Researcher: The target is a DUF6968 domain-containing protein from Corynebacterium, possibly just one domain of it.

Target sequence: MDNTIQPLVSRTLHREDGSSVTVEIAAPVNRGEDFWETRWRITGLSDGDVEFASGGVDSMQSLLAALAMSGDRVAEDSSLSFLEGPGTGLLHSGKREDGFYTAVLRMPT

Starting antibody Fv: VH: EVQLVESGGGLVQPGGSLRLSCAASGFTGDLYFMHWVRQAPGKGLEWVARIIADYGKTNYADSVKGRFTISADTSKNTAYLQMNSLRAEDTAVYYCARQDFNSESPGMAYWGQGTLVTVSS VL: DIQMTQSPSSLSASVGDRVTITCRASQDINDELAWYQQKPGKAPKLLIYSADDLQSGVPSRFSGSGSGTDFTLTISSLQPEDFATYYCQQHLKSPNTFGQGTKVEIK

Here is the predicted structure of the unmutated complex.
Amino acid sequence: MDNTIQPLVSRTLHREDGSSVTVEIAAPVNRGEDFWETRWRITGLSDGDVEFASGGVDSMQSLLAALAMSGDRVAEDSSLSFLEGPGTGLLHSGKREDGFYTAVLRMPT
Amino acid sequence: EVQLVESGGGLVQPGGSLRLSCAASGFTGDLYFMHWVRQAPGKGLEWVARIIADYGKTNYADSVKGRFTISADTSKNTAYLQMNSLRAEDTAVYYCARQDFNSESPGMAYWGQGTLVTVSS
Amino acid sequence: DIQMTQSPSSLSASVGDRVTITCRASQDINDELAWYQQKPGKAPKLLIYSADDLQSGVPSRFSGSGSGTDFTLTISSLQPEDFATYYCQQHLKSPNTFGQGTKVEIK
């Protein structure tokens, strides 16, 4: 299958039982004029793996969309944590303003 | 559940103007391409124009450049095609077609029913 | 502008036949090609995007192949609802030109 993700970045999340969920995000790809896609995959979710391609007008926007959308998806499972800390530490979507989503990142301090 | 509906077609004399509308409903994404594609009676599909909604960048086929203007009002979920200096060869069914940025496909996945424009003396 | 040329312009086939339609681009478009189906009086329907990716809800008897300039749509076993006109379209850059169409008729 030509849709195998070659990850640019990834994160592994864990549950208390030691099982894991992996988020993988590929490099942005141009799909034509003013259209870029960033593919991402989540494996290990209890209801099955997820694959999606997030779009944007350029590579930056598509990457930010992929980060926010994949982050939102794993946030639906409250049992997941990163390094036993609070939550996943990934982006989540914020309010939409003027055709753009705002995103929030919690970073380790 | 999602729907595109064109309106504004009709009979017009050469040199006249019409404004087509494409009303969208049921869509959740606010960033999209809207295209106009036309089909003359008995002929194939011809791409006419597109706009990136929310940004406003436009592109046109050479056959309509300078005469047609595509626009969008995202607060009304509506795109428009202003057609000026109409010619007999502009006679066609005009479709609007939408491509969402977060739909996995770079194709035009959603189409309206079309509206007929007839340019005749 | 990128010109898209389809072959054949029309064909006759029977239910159950394997049908192959070709599309040639005047310059390299990578895999940025879509296929549409149109029935009389209806809007086009997207079948294939990015040359070989099947749109959601499209039956698996439809498949696409090719890259660069030469592309193929295949219907592995023609069904009664597949008698229609098929268009290719490049989605690499504007103007996003269509091929002239291929009419598939019942024999």

Where is the site?

Modeller: It spans the target's Arg31 to Phe35, including acidic Glu33 and Asp34, and Phe52 to Val57, with Gln61, Arg96 and Phe100 also involved. All structures and binding effects here are computed, with no experimental measurements behind them. Numbering is sequential along each chain; residues marked heavy or light are the antibody's, and the rest the target's.

Researcher: What about heavy arginine 50 to alanine, isoleucine 52 to histidine and phenylalanine 101 to histidine, with light aspartate 31 to tryptophan?

Modeller: Heavy Arg50 bonds to Glu33's backbone and pairs with Asp34, heavy Ile52 lies against Asp34 and Val57, and heavy Phe101 covers Phe35, Gly55, Gly56 and Val57. Light Asp31 grazes Arg31. Predicted affinity is far lower, with no reliable placement of the antibody. Losing a salt bridge and nonpolar packing together probably explains it. The starting design remains our template, the best so far.

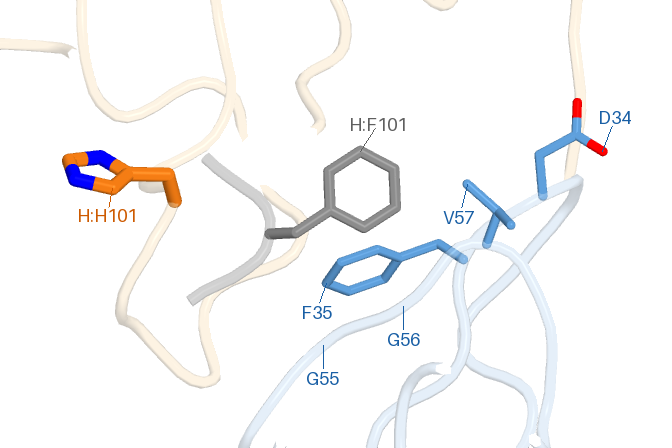
Heavy phenylalanine 101 to histidine, overlaid on the template's pose near Phe35 and Val57, with the old side chain gray, the new orange and target residues blue. Throughout, dashed lines are the polar contacts of just the one model drawn; only those that persist from model to model count as bonds in the text.

Researcher: And light aspartate 53 to threonine?

Modeller: The aspartate has no lasting contact. Predicted affinity is essentially unchanged, and threonine also stays clear of the target.

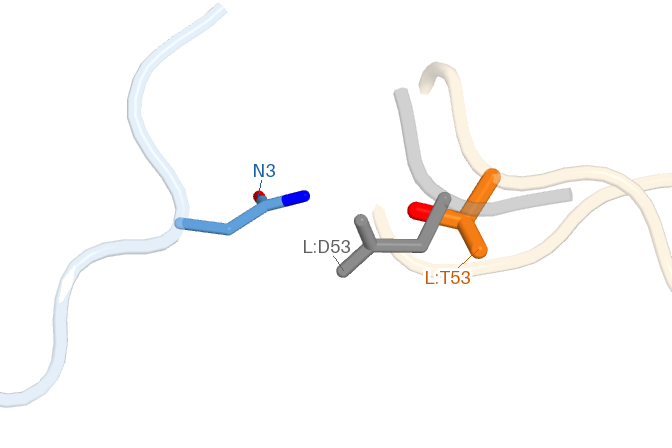
Light aspartate 53 to threonine, with Asn3.

Researcher: Suppose heavy arginine 50 goes to asparagine, phenylalanine 101 to leucine, asparagine 102 to methionine and serine 105 to arginine?

Modeller: Besides the heavy Arg50 and Phe101 contacts, this involves heavy Asn102, which touches Phe52 and hydrogen-bonds to Gly55's backbone, and heavy Ser105, which brushes Phe35. The mutant comes out far behind in the prediction. Its pose is uncertain, so no single substitution can be blamed.

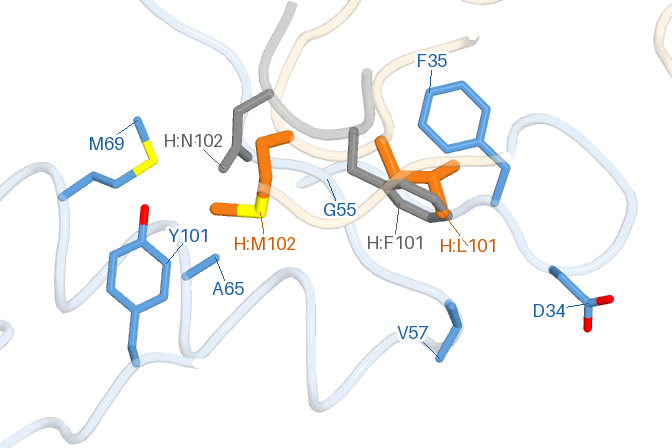
Heavy phenylalanine 101 to leucine and asparagine 102 to methionine, with Phe35, Gly55 and Met69.

Researcher: Heavy serine 105 to alanine, alone?

Modeller: The serine only skims Phe35. Predicted binding holds level. Alanine makes no consistent contact, so the hydroxyl seems dispensable.

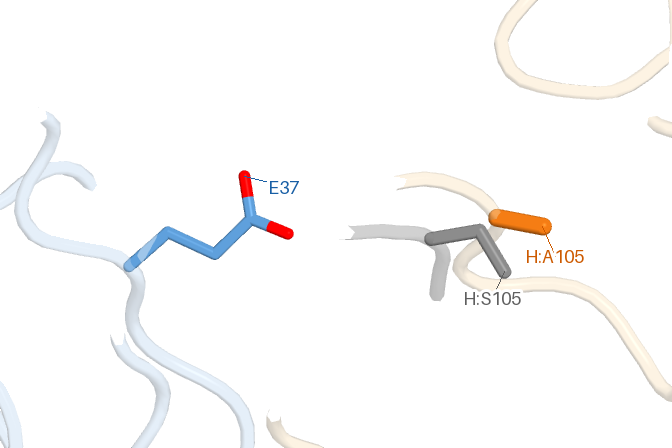
Heavy serine 105 to alanine, with Glu37.

Researcher: How about heavy asparagine 59 to aspartate, phenylalanine 101 to isoleucine, asparagine 102 to leucine and glutamate 104 to glutamine?

Modeller: Heavy Asn59 borders Glu33 and Asp34, heavy Glu104 grazes Phe52 and its surroundings, and heavy Phe101 and Asn102 meet at Gly55. Predicted affinity decreases. Heavy Gln104 settles against Phe52 and Ala53, but heavy Ile101 misses Val57, heavy Leu102 loses Phe52 and the hydrogen bond, and heavy Asp59 sits beside two acids. Those costs probably outweigh the gain.

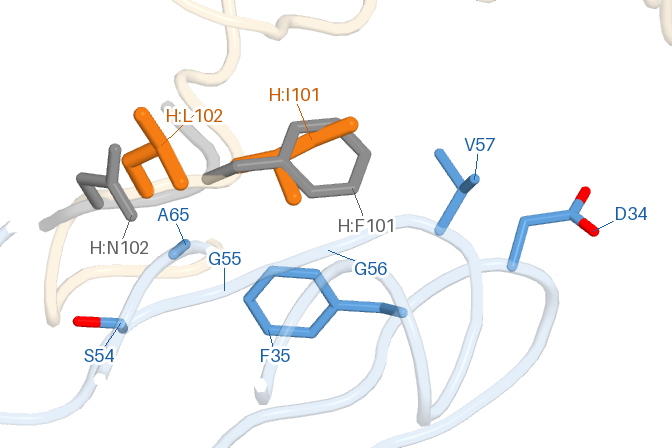
Heavy phenylalanine 101 to isoleucine and asparagine 102 to leucine, with Phe35, Gly55 and Val57.

Researcher: Take heavy aspartate 54 to threonine, tyrosine 55 to valine, glutamine 99 to histidine and phenylalanine 101 to threonine.

Modeller: Heavy Tyr55 rests on Val57 and Phe100 and hydrogen-bonds to Gln61. Heavy Asp54 brushes Asp98 and Gly99, while heavy Gln99 skims Phe35, which heavy Phe101 covers. Predicted binding is much weaker. No dependable pose emerges, perhaps because two large rings disappear at once.

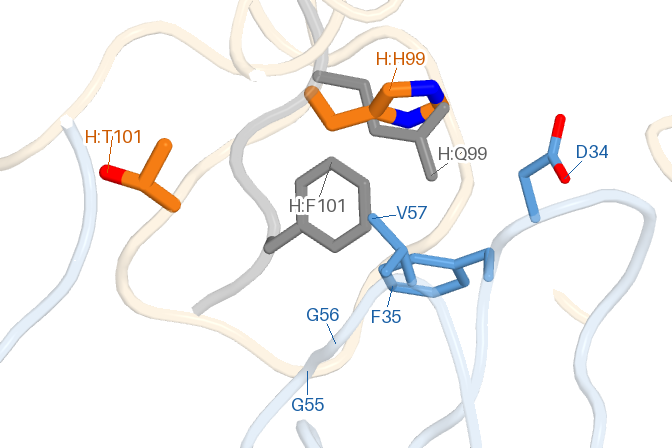
Heavy phenylalanine 101 to threonine and glutamine 99 to histidine, overlaid on the template's pose near Phe35 and Val57.

Researcher: What does light glutamate 32 to aspartate do?

Modeller: The glutamate leans on Arg31. Predicted affinity hardly moves. The shorter acid just reaches Arg31 and Gly32, and heavy Asn102 leaves Phe52, apparently at little cost.

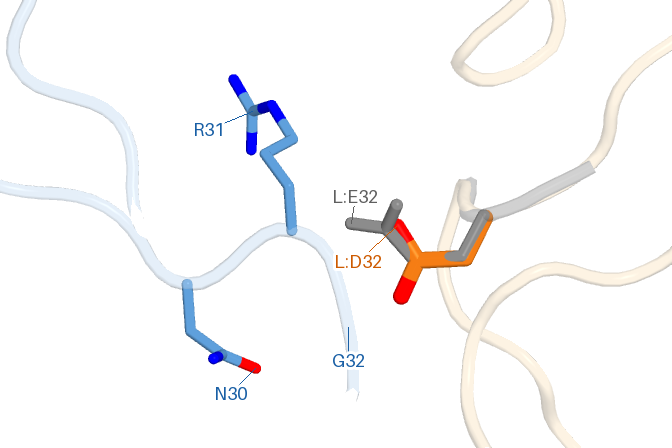
Light glutamate 32 to aspartate, with Arg31 and Gly32.

Researcher: And heavy phenylalanine 33 to serine?

Modeller: That ring sits against Asp34 and Phe35. Predicted affinity is lower. Serine keeps neither contact, probably being too small to span the gap.

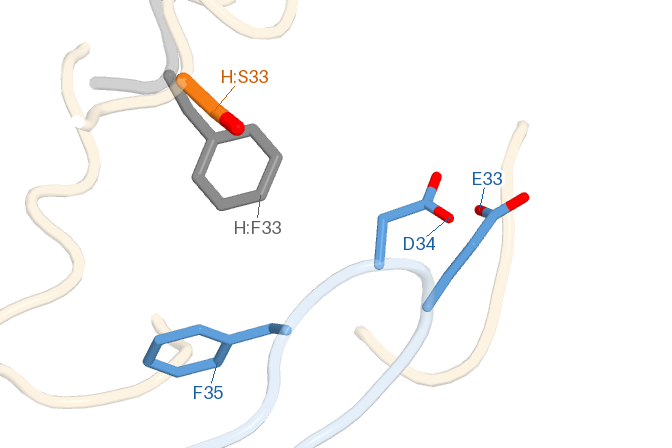
Heavy phenylalanine 33 to serine, with Asp34 and Phe35.

Researcher: Light leucine 92 to phenylalanine?

Modeller: The leucine shares a backbone hydrogen bond with Glu33. The mutant ties with the template in the prediction. The bond persists, as suits a contact needing no particular side chain.

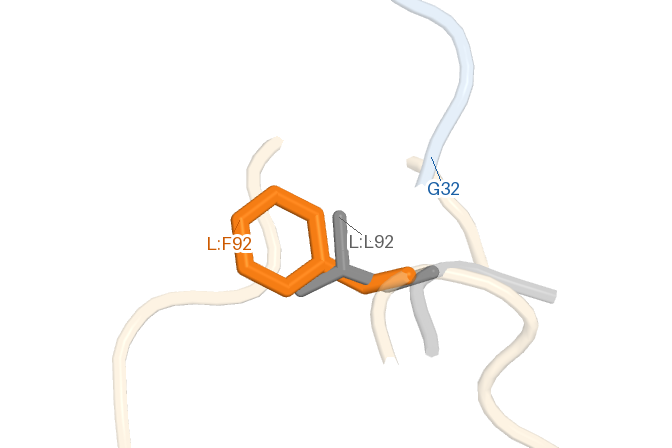
Light leucine 92 to phenylalanine, with Gly32.

Researcher: What about light glutamate 32 to leucine?

Modeller: The glutamate lies along Arg31 without a salt bridge. Predicted affinity increases, and this becomes the template. Leucine keeps the packing, and light Asp31 now forms a salt bridge with Arg31. Leucine probably suits arginine's hydrocarbon stem better than either acid, leaving its neighbour to meet the charge.

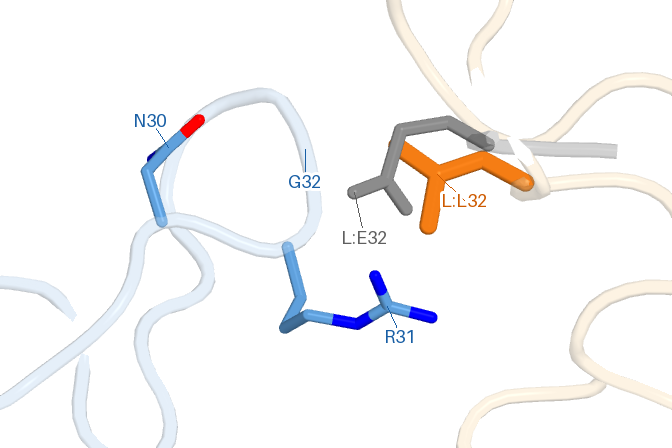
Light glutamate 32 to leucine, with Arg31 and Gly32.

Researcher: Consider heavy alanine 53 to proline and aspartate 54 to asparagine, with light histidine 91 to arginine and asparagine 96 to aspartate.

Modeller: Light His91 grazes Arg31 and Gly32; the others have no stable contact. Predicted binding is stronger, so all four join the template. Heavy Asn54 hydrogen-bonds to Gly99's backbone and meets Phe100, while the other three still contribute little direct contact. Heavy Asp30 gains Gly99, and light Lys93 touches Glu33. Heavy Arg50 gives up its earlier bonds and pairs with Glu33, which heavy Lys57 releases. The new amide may help, but its effect isn't isolated.

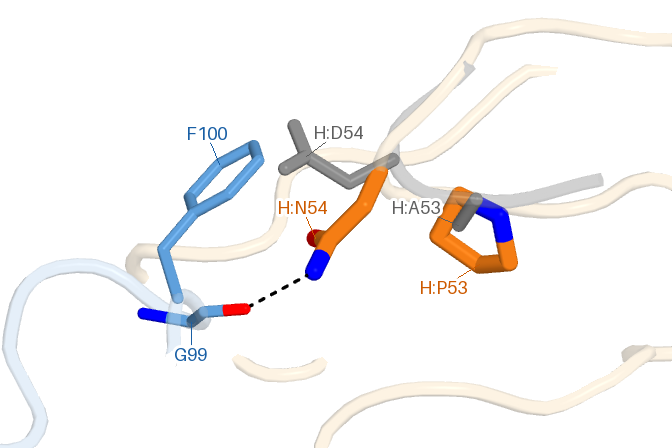
Heavy aspartate 54 to asparagine and alanine 53 to proline, with Gly99 and Phe100.

Researcher: Now heavy asparagine 54 to phenylalanine and phenylalanine 101 to leucine, with light aspartate 31 to tyrosine and serine 94 to asparagine?

Modeller: Heavy Asn54 holds Gly99, heavy Phe101 covers its patch, light Asp31 pairs with Arg31, and light Ser94 hydrogen-bonds to Glu33. This mutant comes out behind in the prediction. The Gly99 bond, the Arg31 salt bridge and one Glu33 bond vanish, and heavy Leu101 retains only Phe35. Heavy Arg50's return to Asp34 apparently cannot compensate.

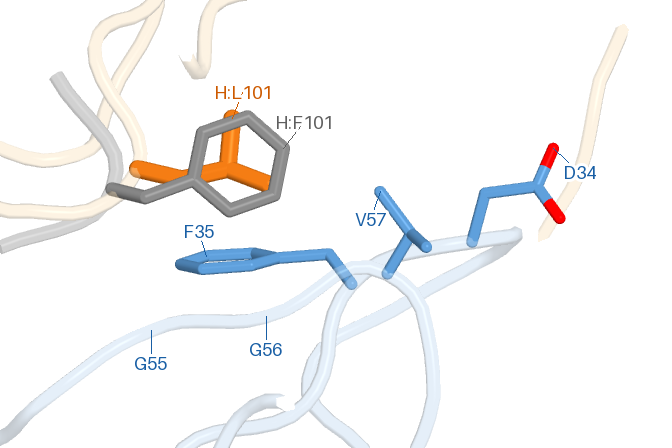
Heavy phenylalanine 101 to leucine, with Phe35, Gly55, Gly56 and Val57.

Researcher: Heavy aspartate 30 to glutamate?

Modeller: The aspartate touches Gly99. Predicted affinity stays about the same. Glutamate keeps that contact and adds a salt bridge to Arg96, so contacts alone don't explain the tie.

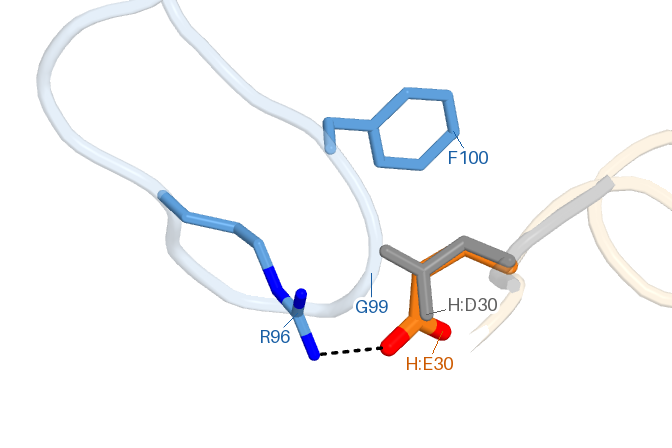
Heavy aspartate 30 to glutamate, with Arg96 and Gly99.

Researcher: And heavy asparagine 59 to aspartate by itself?

Modeller: The asparagine sits at the fringe of Glu33 and Asp34. Predicted binding is comparable. Aspartate brings like charges together, but heavy Arg50 gains a salt bridge with Asp34, possibly offsetting the repulsion.

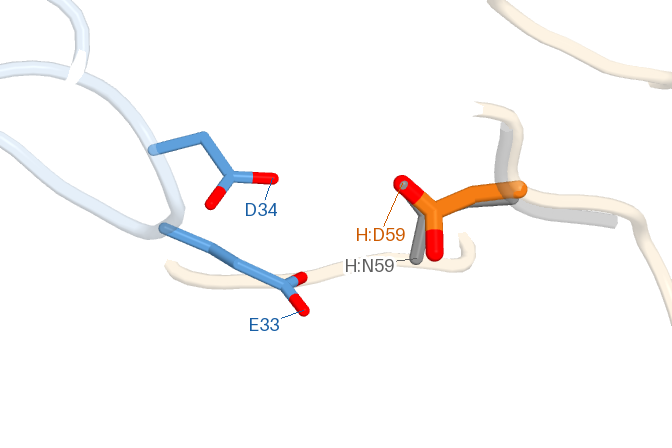
Heavy asparagine 59 to aspartate, with Glu33 and Asp34.

Researcher: What of heavy threonine 28 to lysine, phenylalanine 33 to histidine, arginine 50 to asparagine and isoleucine 52 to leucine?

Modeller: In that order, the old residues brush Arg96, cover Asp34 and Phe35, pair with Glu33, and touch Val57. Predicted affinity decreases sharply. Heavy Lys28 and Asn50 make no lasting contact, heavy His33 misses Phe35, and heavy Asn102 loses its Gly55 bond. These losses likely dominate, although heavy Leu52 adds Asp34, heavy Tyr32 reaches Phe35 and heavy Lys57 regains Glu33.

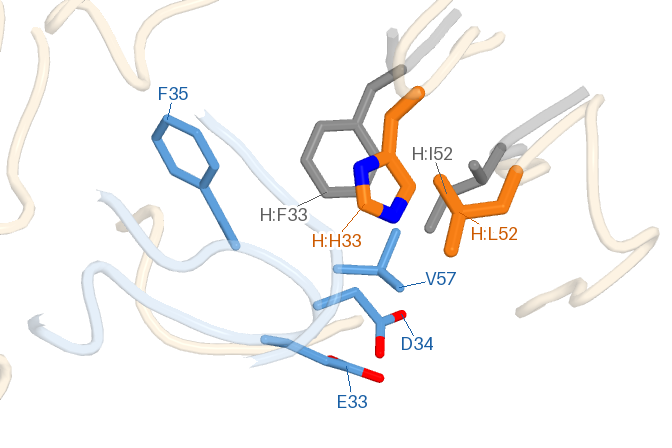
Heavy phenylalanine 33 to histidine and isoleucine 52 to leucine, with Asp34, Phe35 and Val57.

Researcher: Take heavy aspartate 30 to serine and phenylalanine 101 to threonine, with light serine 50 to glutamine and leucine 92 to asparagine.

Modeller: The heavy pair touch Gly99 and the patch around Gly55; the light pair hydrogen-bond to Arg31 and Glu33. Predicted binding is weaker. Both hydrogen bonds survive, but heavy Ser30 leaves Gly99 and light Asp31 loses its salt bridge. Heavy Thr101 bonds to Gly55's backbone yet misses Gly56 and Val57. New contacts from heavy Leu31 and Asn59 seem insufficient to compensate.

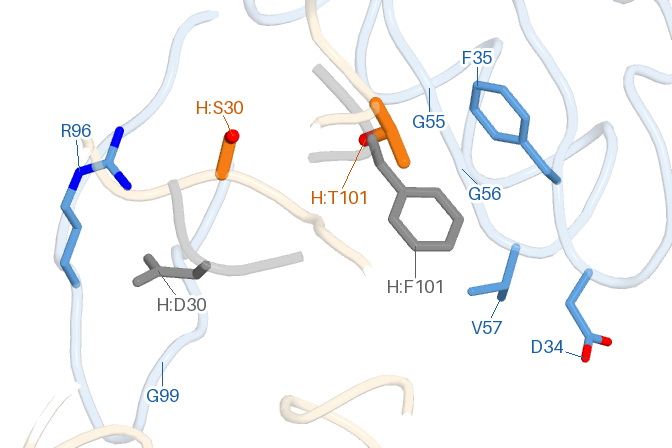
Heavy phenylalanine 101 to threonine and aspartate 30 to serine, with Phe35, Gly55 and Gly99.

Researcher: Heavy phenylalanine 101 to arginine?

Modeller: The ring spans Phe35, Gly55, Gly56 and Val57. Predicted affinity is lower. Arginine keeps only Gly55, adding a backbone hydrogen bond, and heavy Asp30 leaves Gly99. Glycines leave a flat surface, which a nonpolar ring probably covers better than a flexible, charged chain.

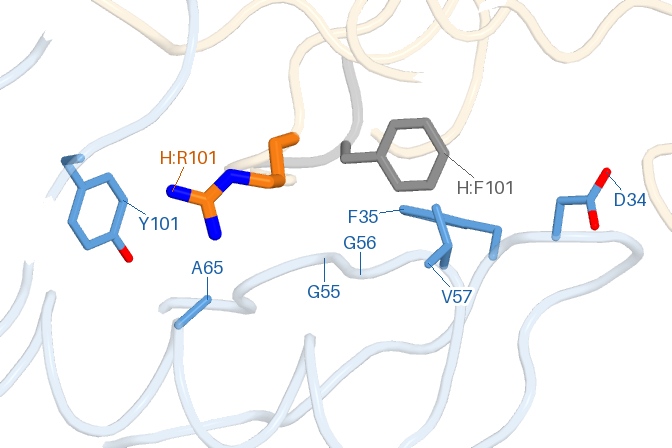
Heavy phenylalanine 101 to arginine, with Phe35, Gly55, Gly56 and Val57.

Researcher: Which design is best overall?

Modeller: The one carrying heavy Pro53 and Asn54 with light Leu32, Arg91 and Asp96. Its predicted affinity is far higher than the start's, and its interface is confidently modelled.

Final sequence: VH: EVQLVESGGGLVQPGGSLRLSCAASGFTGDLYFMHWVRQAPGKGLEWVARIIPNYGKTNYADSVKGRFTISADTSKNTAYLQMNSLRAEDTAVYYCARQDFNSESPGMAYWGQGTLVTVSS VL: DIQMTQSPSSLSASVGDRVTITCRASQDINDLLAWYQQKPGKAPKLLIYSADDLQSGVPSRFSGSGSGTDFTLTISSLQPEDFATYYCQQRLKSPDTFGQGTKVEIK

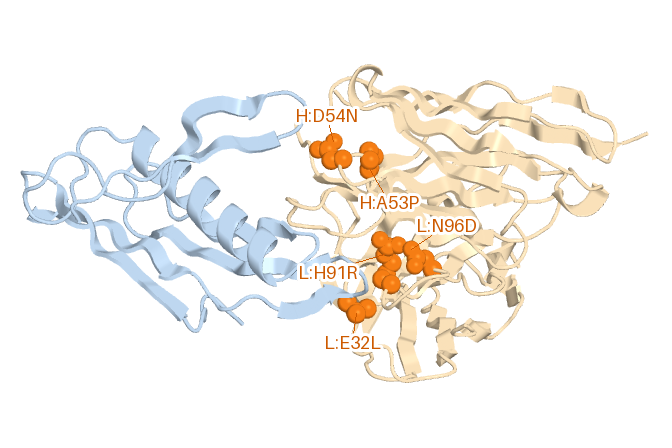
The final complex, with the target pale blue, the antibody pale orange and the substituted side chains as orange spheres.

Researcher: So what does this target want from a binder?

Modeller: The predictions favor phenylalanine at heavy 33 and 101, covering Phe35 and the glycine-rich strand. Arg31 suits a nonpolar light 32 beside an acidic light 31. With evidence only from combined substitutions, they also favor heavy Arg50 facing the acidic loop, heavy Tyr55 on Val57 and Gln61, and asparagines at heavy 54 and 102 bonding to the target's backbone. Avoid shrinking the rings, putting charge at heavy 101, or removing several of these contacts together.